# A nanobody against a DUF4936 family protein, mutation by mutation

The most distinctive residue of this site was a small one: a helical alanine with aromatic side chains of the starting nanobody gathered over it. It belonged to the target, a DUF4936 family protein from a Betaproteobacteria bacterium. All structures and binding effects here were computed, and experiments might show something different.

Target sequence: MEHWFVYYKLPQREALALLPRLREMIDTVATATGVRARLLRKLGNETEPTTLMETYERIDDAAAFDAALRDALARAALPAAALQARRTERFGDL

Starting nanobody (VHH): DVQLQESGGGLVQAGGSLRLSCAASGSISNAYAMGWWRQAPGKEREFVARILRSGNTGLADSVKGRFTISIDSAENTLALQMNRLKPEDTAVYYCFAYSRGLYWGQGTQVTVSS

Structure prediction before any mutation:
């Protein structure tokens, strides 16, 4: 079973402006796939930029989940800079 | 747009079975995911089961071993076979499809009497 962690750094003002779209995106994916999804902020430094993390846990079909996430991401219509900032790390159960 | 209509709900005694169906008005074969959520009175909606385009299924822990989800592509329908029903399964069951957006049915009542 896989778990995906998608993170990116954005200026704090831009991150705050995007929160409603990001929340809707991850809620849609969680609803459609049943995965556990969360949106997190990195703590410990109030200087720019802000680091956000999307977590998606208990993924049992990575290809189909990726397709659902790609569609939801496209529908969120995020700015190009935010899309370019995204980094994904995939973990498996031990 | 996809329109979804649930059927097959009703009253059943504990230990009994029901089969829910969800008919779709659009192509169901291109959905990334289809499935069921349920809502009991006074509670938030909870995930029940989903099937992905690949055919892989996932079920909530509370229904594993009792419920089975399937697609009949010839009939363009999603099915939920519910066995060994418990009073705790009493809820309105909502069908969903995720395709070019997230679409919901209107729900069908399932009531399990003790």
């Amino acid at each position: 079973m896989e778990h995906w962690f998608v993170y990116y750094k954005l200026p704090q003002r831009e991150a705050l402006a995007l929160l409603p779209r990001l929340r809707e995106m991850i809620d849609t994916v969680a609803t459609a796939t049943g995965v556990r999804a969360r949106l997190l902020r990195k703590l410990g430094n109030e200087t720019e930029p802000t680091t956000l993390m999307e977590t998606y846990e208990r993924i049992d079909d990575a290809a189909a989940f990726d397709a659902a996430l790609r569609d939801a991401l496209a529908r969120a219509a995020l700015p190009a800079a935010a899309l370019q900032a995204r980094r994904t790390e995939r973990f498996g159960d031990l | 747009d996809v329109q979804l209509q649930e059927s097959g709900g009703g009253l059943v005694q504990a230990g009994g079975s029901l089969r829910l169906s969800c008919a779709a008005s659009g192509s169901i074969s291109n959905a990334y995911a289809m499935g069921w959520w349920r809502q009991a009175p006074g509670k938030e909606r909870e995930f029940v089961a989903r099937i992905l385009r690949s055919g892989n299924t996932g079920l909530a822990d509370s229904v594993k071993g009792r419920f089975t989800i399937s697609i009949d592509s010839a009939e363009n329908t999603l099915a939920l076979q519910m066995n060994r029903l418990k009073p705790e399964d009493t809820a309105v069951y909502y069908c969903f499809a995720y395709s070019r957006g997230l679409y919901w049915g209107q729900g069908t009542q399932v009531t399990v009497s003790s």

With residues numbered sequentially along each chain, not by an antibody scheme, that alanine was the target's A32. The site combined helical threonines and alanines, including T31, T33, A64 and A68, with charged residues such as D60 and D61 in a loop and D71 and R75 on a helix. All mutations were made in the nanobody.

## 1. R53→N

R53, in CDR2, had no stable contact with the target. Judged against the starting design, the R53→N variant's predicted hold was neither firmer nor looser. The asparagine found no partner either, which probably explains the indifference. The mutation was not kept.

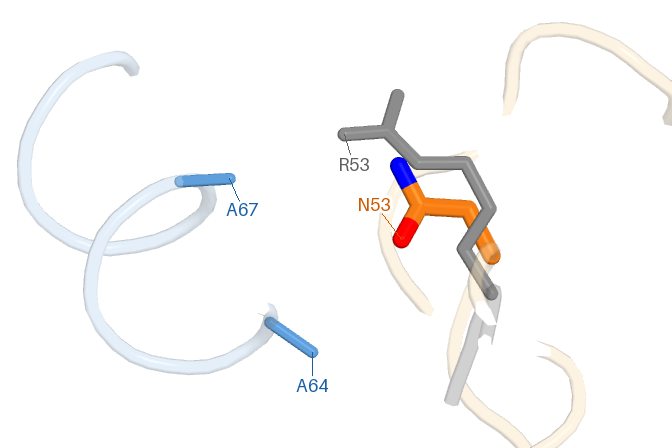
R53→N near target A64 and A67, with the old side chain gray, the new one orange and target residues blue. Here and below, any dashes link polar atoms that lie close in one sampled model; some don't hold up in repeat predictions, and the text doesn't count them.

## 2. F96→A

F96, in CDR3, rested on the target's A32. In the prediction, F96→A seemed to diminish affinity sharply, and it was dropped. The nanobody could no longer be placed reliably, so there were no new contacts to inspect. A methyl group was presumably too short to cover A32 as the ring had.

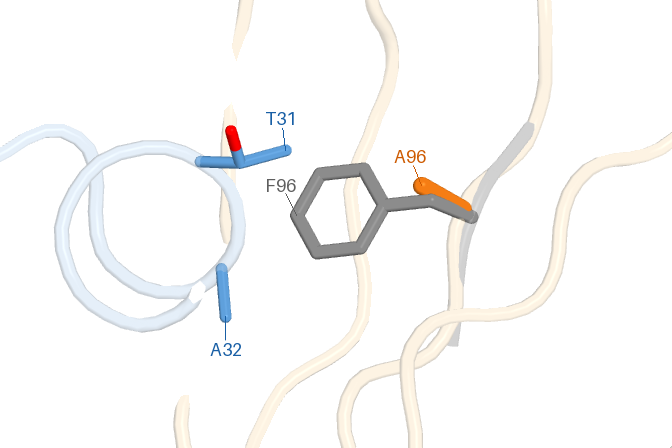
F96→A laid onto the earlier design's pose, with target T31 and A32.

## 3. S54→R

S54, in CDR2, hydrogen-bonded to the target's D61. The takeaway for S54→R was that predicted binding held steady. Although its charge complemented the aspartate, the arginine made no lasting contact, which suggests that the serine's bond was dispensable here. The starting design remained the best so far.

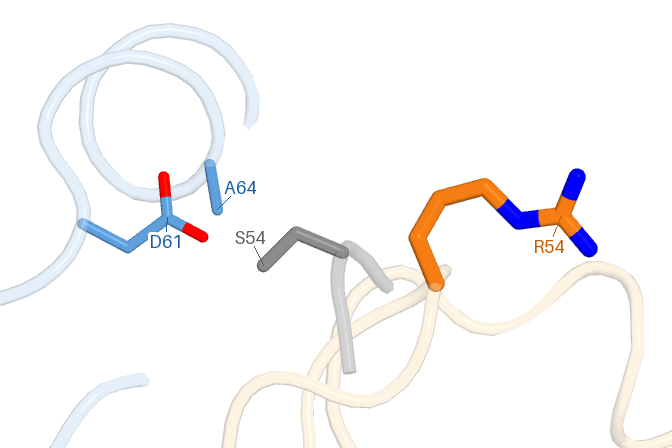
S54→R with target D61 and A64.

## 4. L52→F

L52, in CDR2, lay against the target's D61 and A64. The L52→F variant was predicted to bind much more tightly than the starting design, and it became the best design so far.

Phenylalanine kept those contacts and also reached the target's T33, so its broad, flat ring probably fitted better across these short side chains. A like-charge approach between nanobody K64 and target R58 disappeared too, but that had also happened in design 1 without benefit.

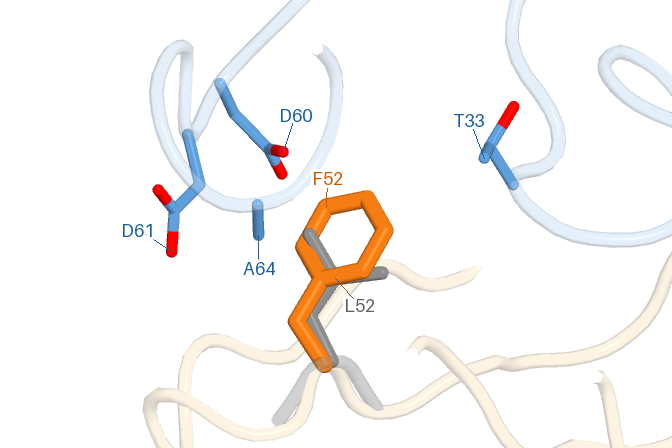
L52→F with target T33, D60, D61 and A64.

## 5. Y32→G

Y32, in CDR1, leaned on the target's A67 and D71. Against the best design so far, the Y32→G variant's computed hold was firmer, and glycine was carried forward alongside F52. It made no persistent contact, so the contacts do not explain the gain. Possibly the tyrosine had been an awkward fit.

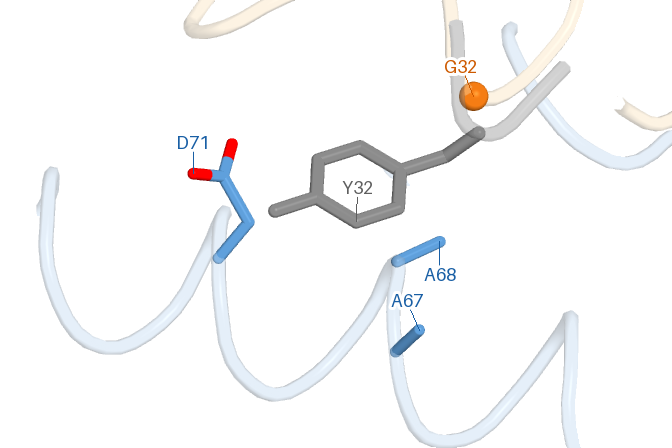
Y32→G with target A67, A68 and D71.

## 6. F96→G/Y98→R

In CDR3, F96 covered the target's A32. Y98 lay across target T28, A32, A68 and D71, hydrogen-bonding to D71 and the backbone of A72. F96→G/Y98→R seemed to cut modelled affinity severely and was discarded.

No dependable binding arrangement emerged. Removing the F96 ring had been enough to do this in design 2, so the arginine's own effect could not be read.

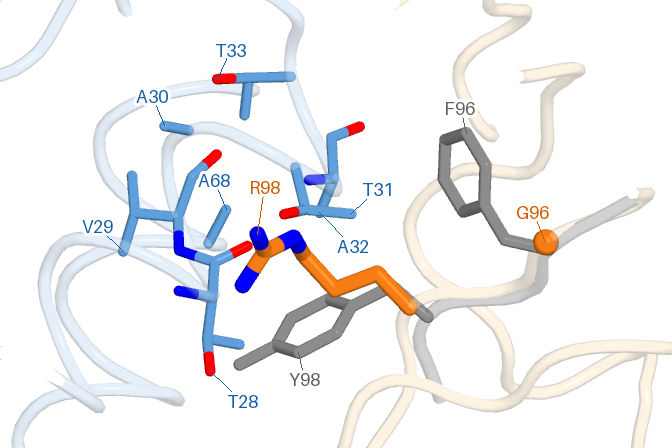
F96→G/Y98→R laid onto the earlier design's pose, with target T28 through T33 and A68.

## 7. F52→M

F52, in CDR2, spanned the target's T33, D61 and A64. For F52→M, the upshot was that predicted binding deteriorated greatly, so phenylalanine stayed.

Methionine touched only A64. Elsewhere, nanobody R50 lost its hydrogen bond to the target's T33 backbone, S54 lost its bond to target D61, and Y98 came off target A68. Since leucine had also done much worse than phenylalanine, hydrophobicity alone was apparently insufficient, and the ring's breadth and rigidity probably mattered.

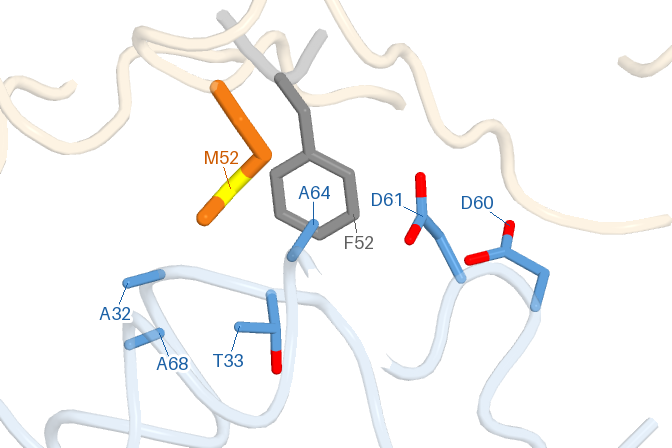
F52→M with target A32, T33, D60, D61, A64 and A68.

## 8. R100→K

R100, in CDR3, hydrogen-bonded through its backbone to the target's R75. The R100→K variant was expected to bind about as well as the best design so far. Lysine preserved the bond, as one might anticipate for a main-chain contact and a similarly charged side chain. Arginine was retained.

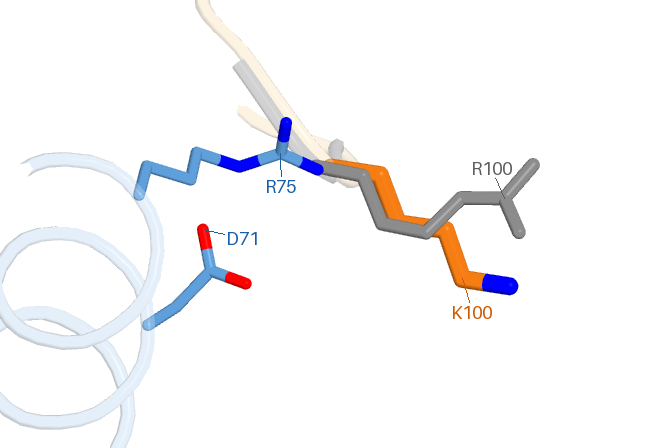
R100→K with target D71 and R75.

## 9. A33→R/L102→G

The nanobody's A33, in CDR1, only grazed the target's A32, while L102, in CDR3, sat against target T31. Compared with the best design so far, A33→R/L102→G had a far looser predicted hold, and neither mutation was kept.

The complex had no trustworthy geometry. Arginine may have crowded a tight spot, or glycine may have uncovered T31 and loosened CDR3, but neither was tested alone.

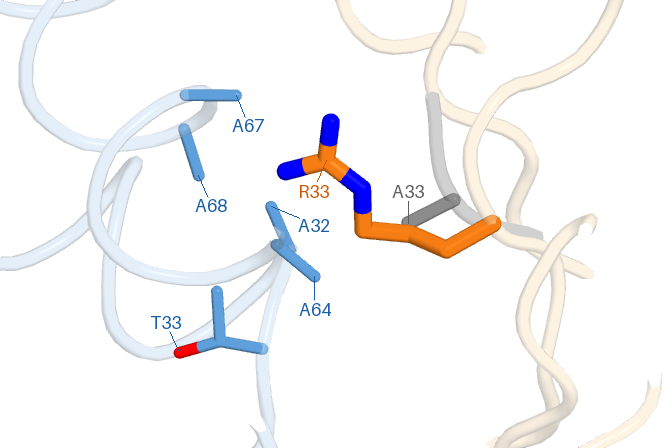
A33→R with target A32, T33, A64, A67 and A68.

## 10. G58→D

The nanobody's G58, in CDR2, lay just within reach of the target's D60. G58→D appeared to diminish computed affinity greatly and was set aside.

The new carboxylate sat close to that of D60, and nanobody R50 lost its salt bridge to D60. In the framework, W37 lost its hydrogen bond to the target's T31 backbone, and F47 left target G34. Charge repulsion, perhaps with the added bulk, probably shifted this whole side of the interface.

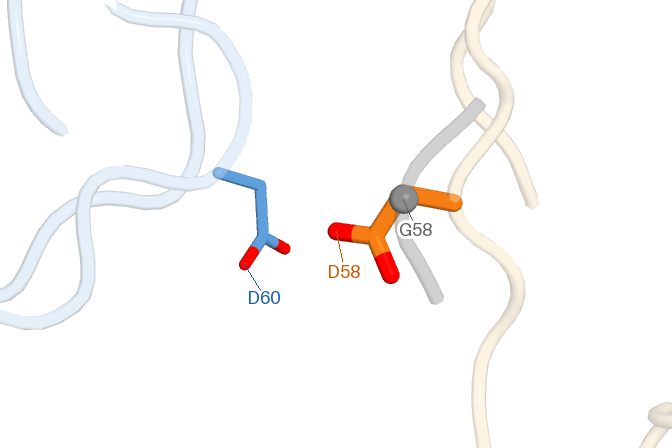
G58→D with target D60.

## 11. N56→T

N56, in CDR2, had initially hydrogen-bonded to the target's D61 but by now only brushed it. The takeaway for N56→T was that predicted binding improved, making this the best design so far.

Threonine both packed against D61 and hydrogen-bonded to it. Its branched side chain has fewer conformations than asparagine's, which may have helped hold the hydroxyl in place.

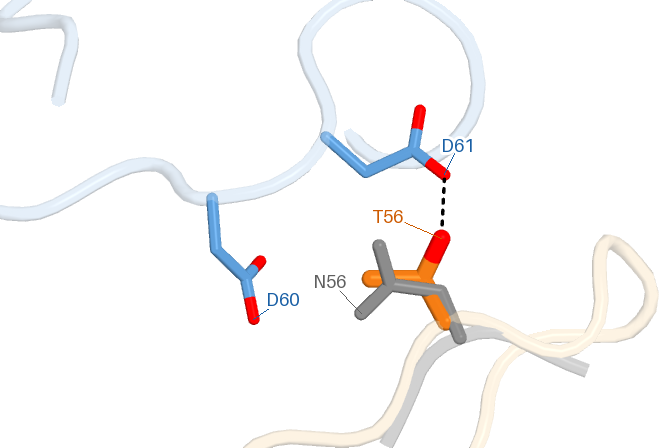
N56→T with target D60 and D61.

## 12. S54→T

S54, in CDR2, still shared a hydrogen bond with the target's D61. The S54→T variant was predicted to bind as well as the best design so far. Threonine made the same bond, and its extra methyl added no contact. Together with the arginine result, this suggested a tolerant position. Serine stayed.

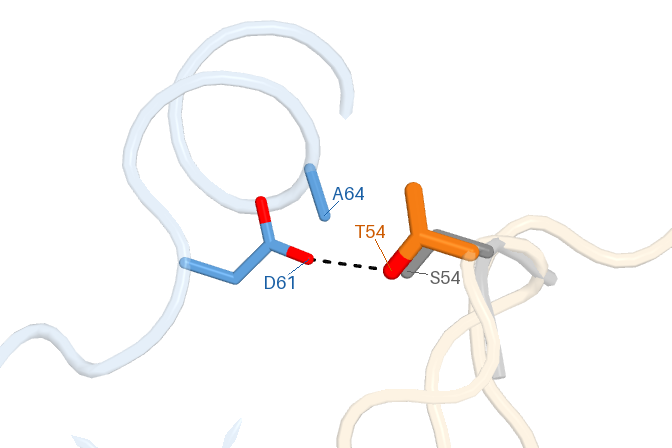
S54→T with target D61 and A64.

## 13. Y98→S/L102→K

In CDR3, Y98 stretched over the target's T28, A32, A68 and D71, bonding to D71 and the A72 backbone, while L102 covered target T31. Judged against the best design so far, the modelled hold of Y98→S/L102→K was much looser, and the pair was dropped.

The variant could not be positioned with any certainty. Serine has a hydroxyl but lacks tyrosine's reach, and lysine put a charge where a nonpolar side chain had packed. Either or both could have been responsible.

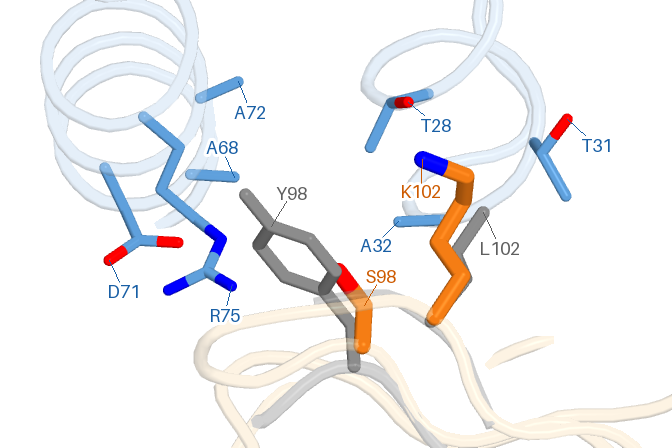
Y98→S/L102→K laid onto the earlier design's pose, with target T28, T31, A32, A68, D71, A72 and R75.

## 14. G32→L/R53→N

Neither G32 in CDR1 nor R53 in CDR2 touched the target consistently. G32→L/R53→N seemed to enhance predicted affinity, and both mutations were carried forward.

Leucine settled on the target's A67 and D71, the original tyrosine's partners, while N53 remained unengaged and nanobody Y98 lost contact with target A68. Leucine may have offered packing that fitted better than tyrosine's. The neutral result for R53→N in design 1 also pointed toward leucine, although that background differed and G32→L was never tried alone.

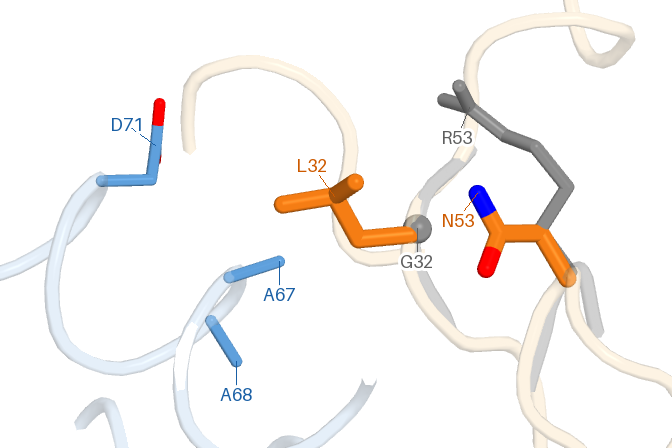
G32→L/R53→N with target A67, A68 and D71.

## 15. T57→E

T57, in CDR2, made only glancing contact with the target's D60. For T57→E, the upshot was that computed binding held steady, and threonine was retained. Glutamate likewise only skimmed D60. Unlike the aspartate at neighbouring position 58, it could presumably keep its charge clear of the target's carboxylate.

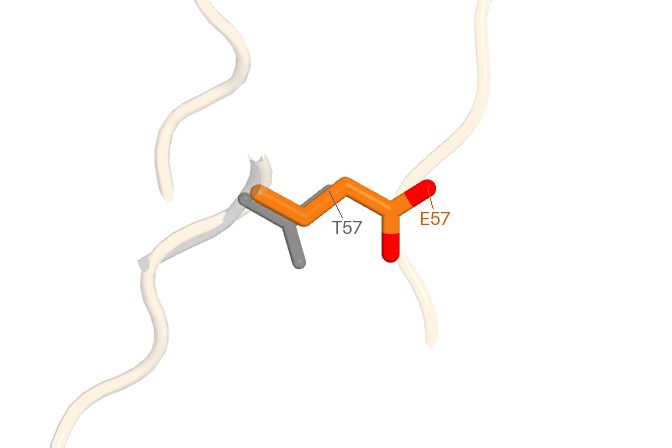
T57→E, with no target residue close enough to be drawn.

## 16. F52→R/Y98→H

F52, in CDR2, bridged the target's T33, D61 and A64. Y98, in CDR3, lay on target T28, A32 and D71, with hydrogen bonds to D71 and the A72 backbone. The F52→R/Y98→H variant was expected to bind far less tightly than the best design so far and was not kept.

Its placement on the target was unresolved. Arginine may have failed to replace the ring's packing, and histidine may have been too short for tyrosine's bonds, but their effects could not be separated.

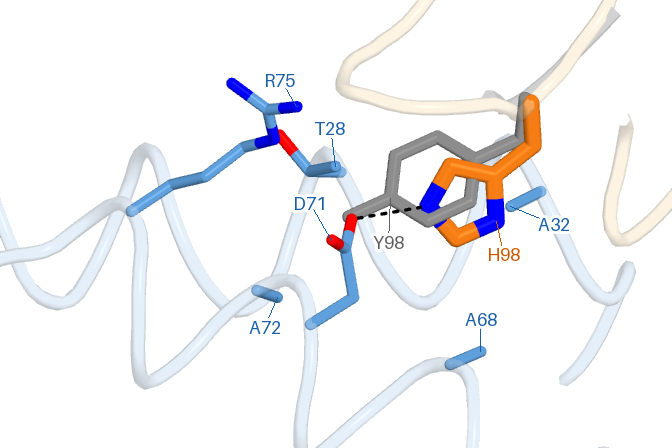
Y98→H with target T28, A32, A68, D71, A72 and R75.

## What this target wants from a binder

The best design overall was design 14, which carried Y32→L/L52→F/R53→N/N56→T relative to the start. It was predicted to bind far better than the starting nanobody, with a confidently modelled interface.

Final sequence: DVQLQESGGGLVQAGGSLRLSCAASGSISNALAMGWWRQAPGKEREFVARIFNSGTTGLADSVKGRFTISIDSAENTLALQMNRLKPEDTAVYYCFAYSRGLYWGQGTQVTVSS

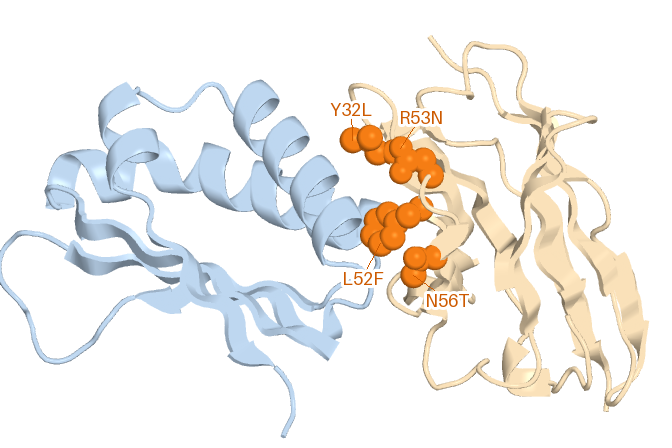
The whole final complex, with the target pale blue, the nanobody pale orange and side chains that differ from the start as orange spheres.

The predictions favored aromatic rings over the target's small helical side chains. The clearest cases were nanobody F52, across target T33, D61 and A64, and F96, on target A32. Y98 and L102 also looked important from their contacts, though they were only changed in pairs. At nanobody position 32, the best design had leucine against target A67 and D71, and even glycine was preferred to tyrosine.

At the target's acidic loop, the predictions favored threonine at nanobody position 56, bonding to D61, and glycine over aspartate at position 58, which left R50's salt bridge to D60 intact. R50 itself was never mutated, nor were the framework contacts: W37, R45 and W104 with target T31, F47 with target G34, and the nanobody's own D61 with target R58.

Nanobody positions 53, 54, 57 and 100 tolerated the substitutions tried. The predictions argued against a flexible, nonaromatic side chain at 52, a tiny one at 96, an acid at 58, and the paired changes that removed Y98 or L102.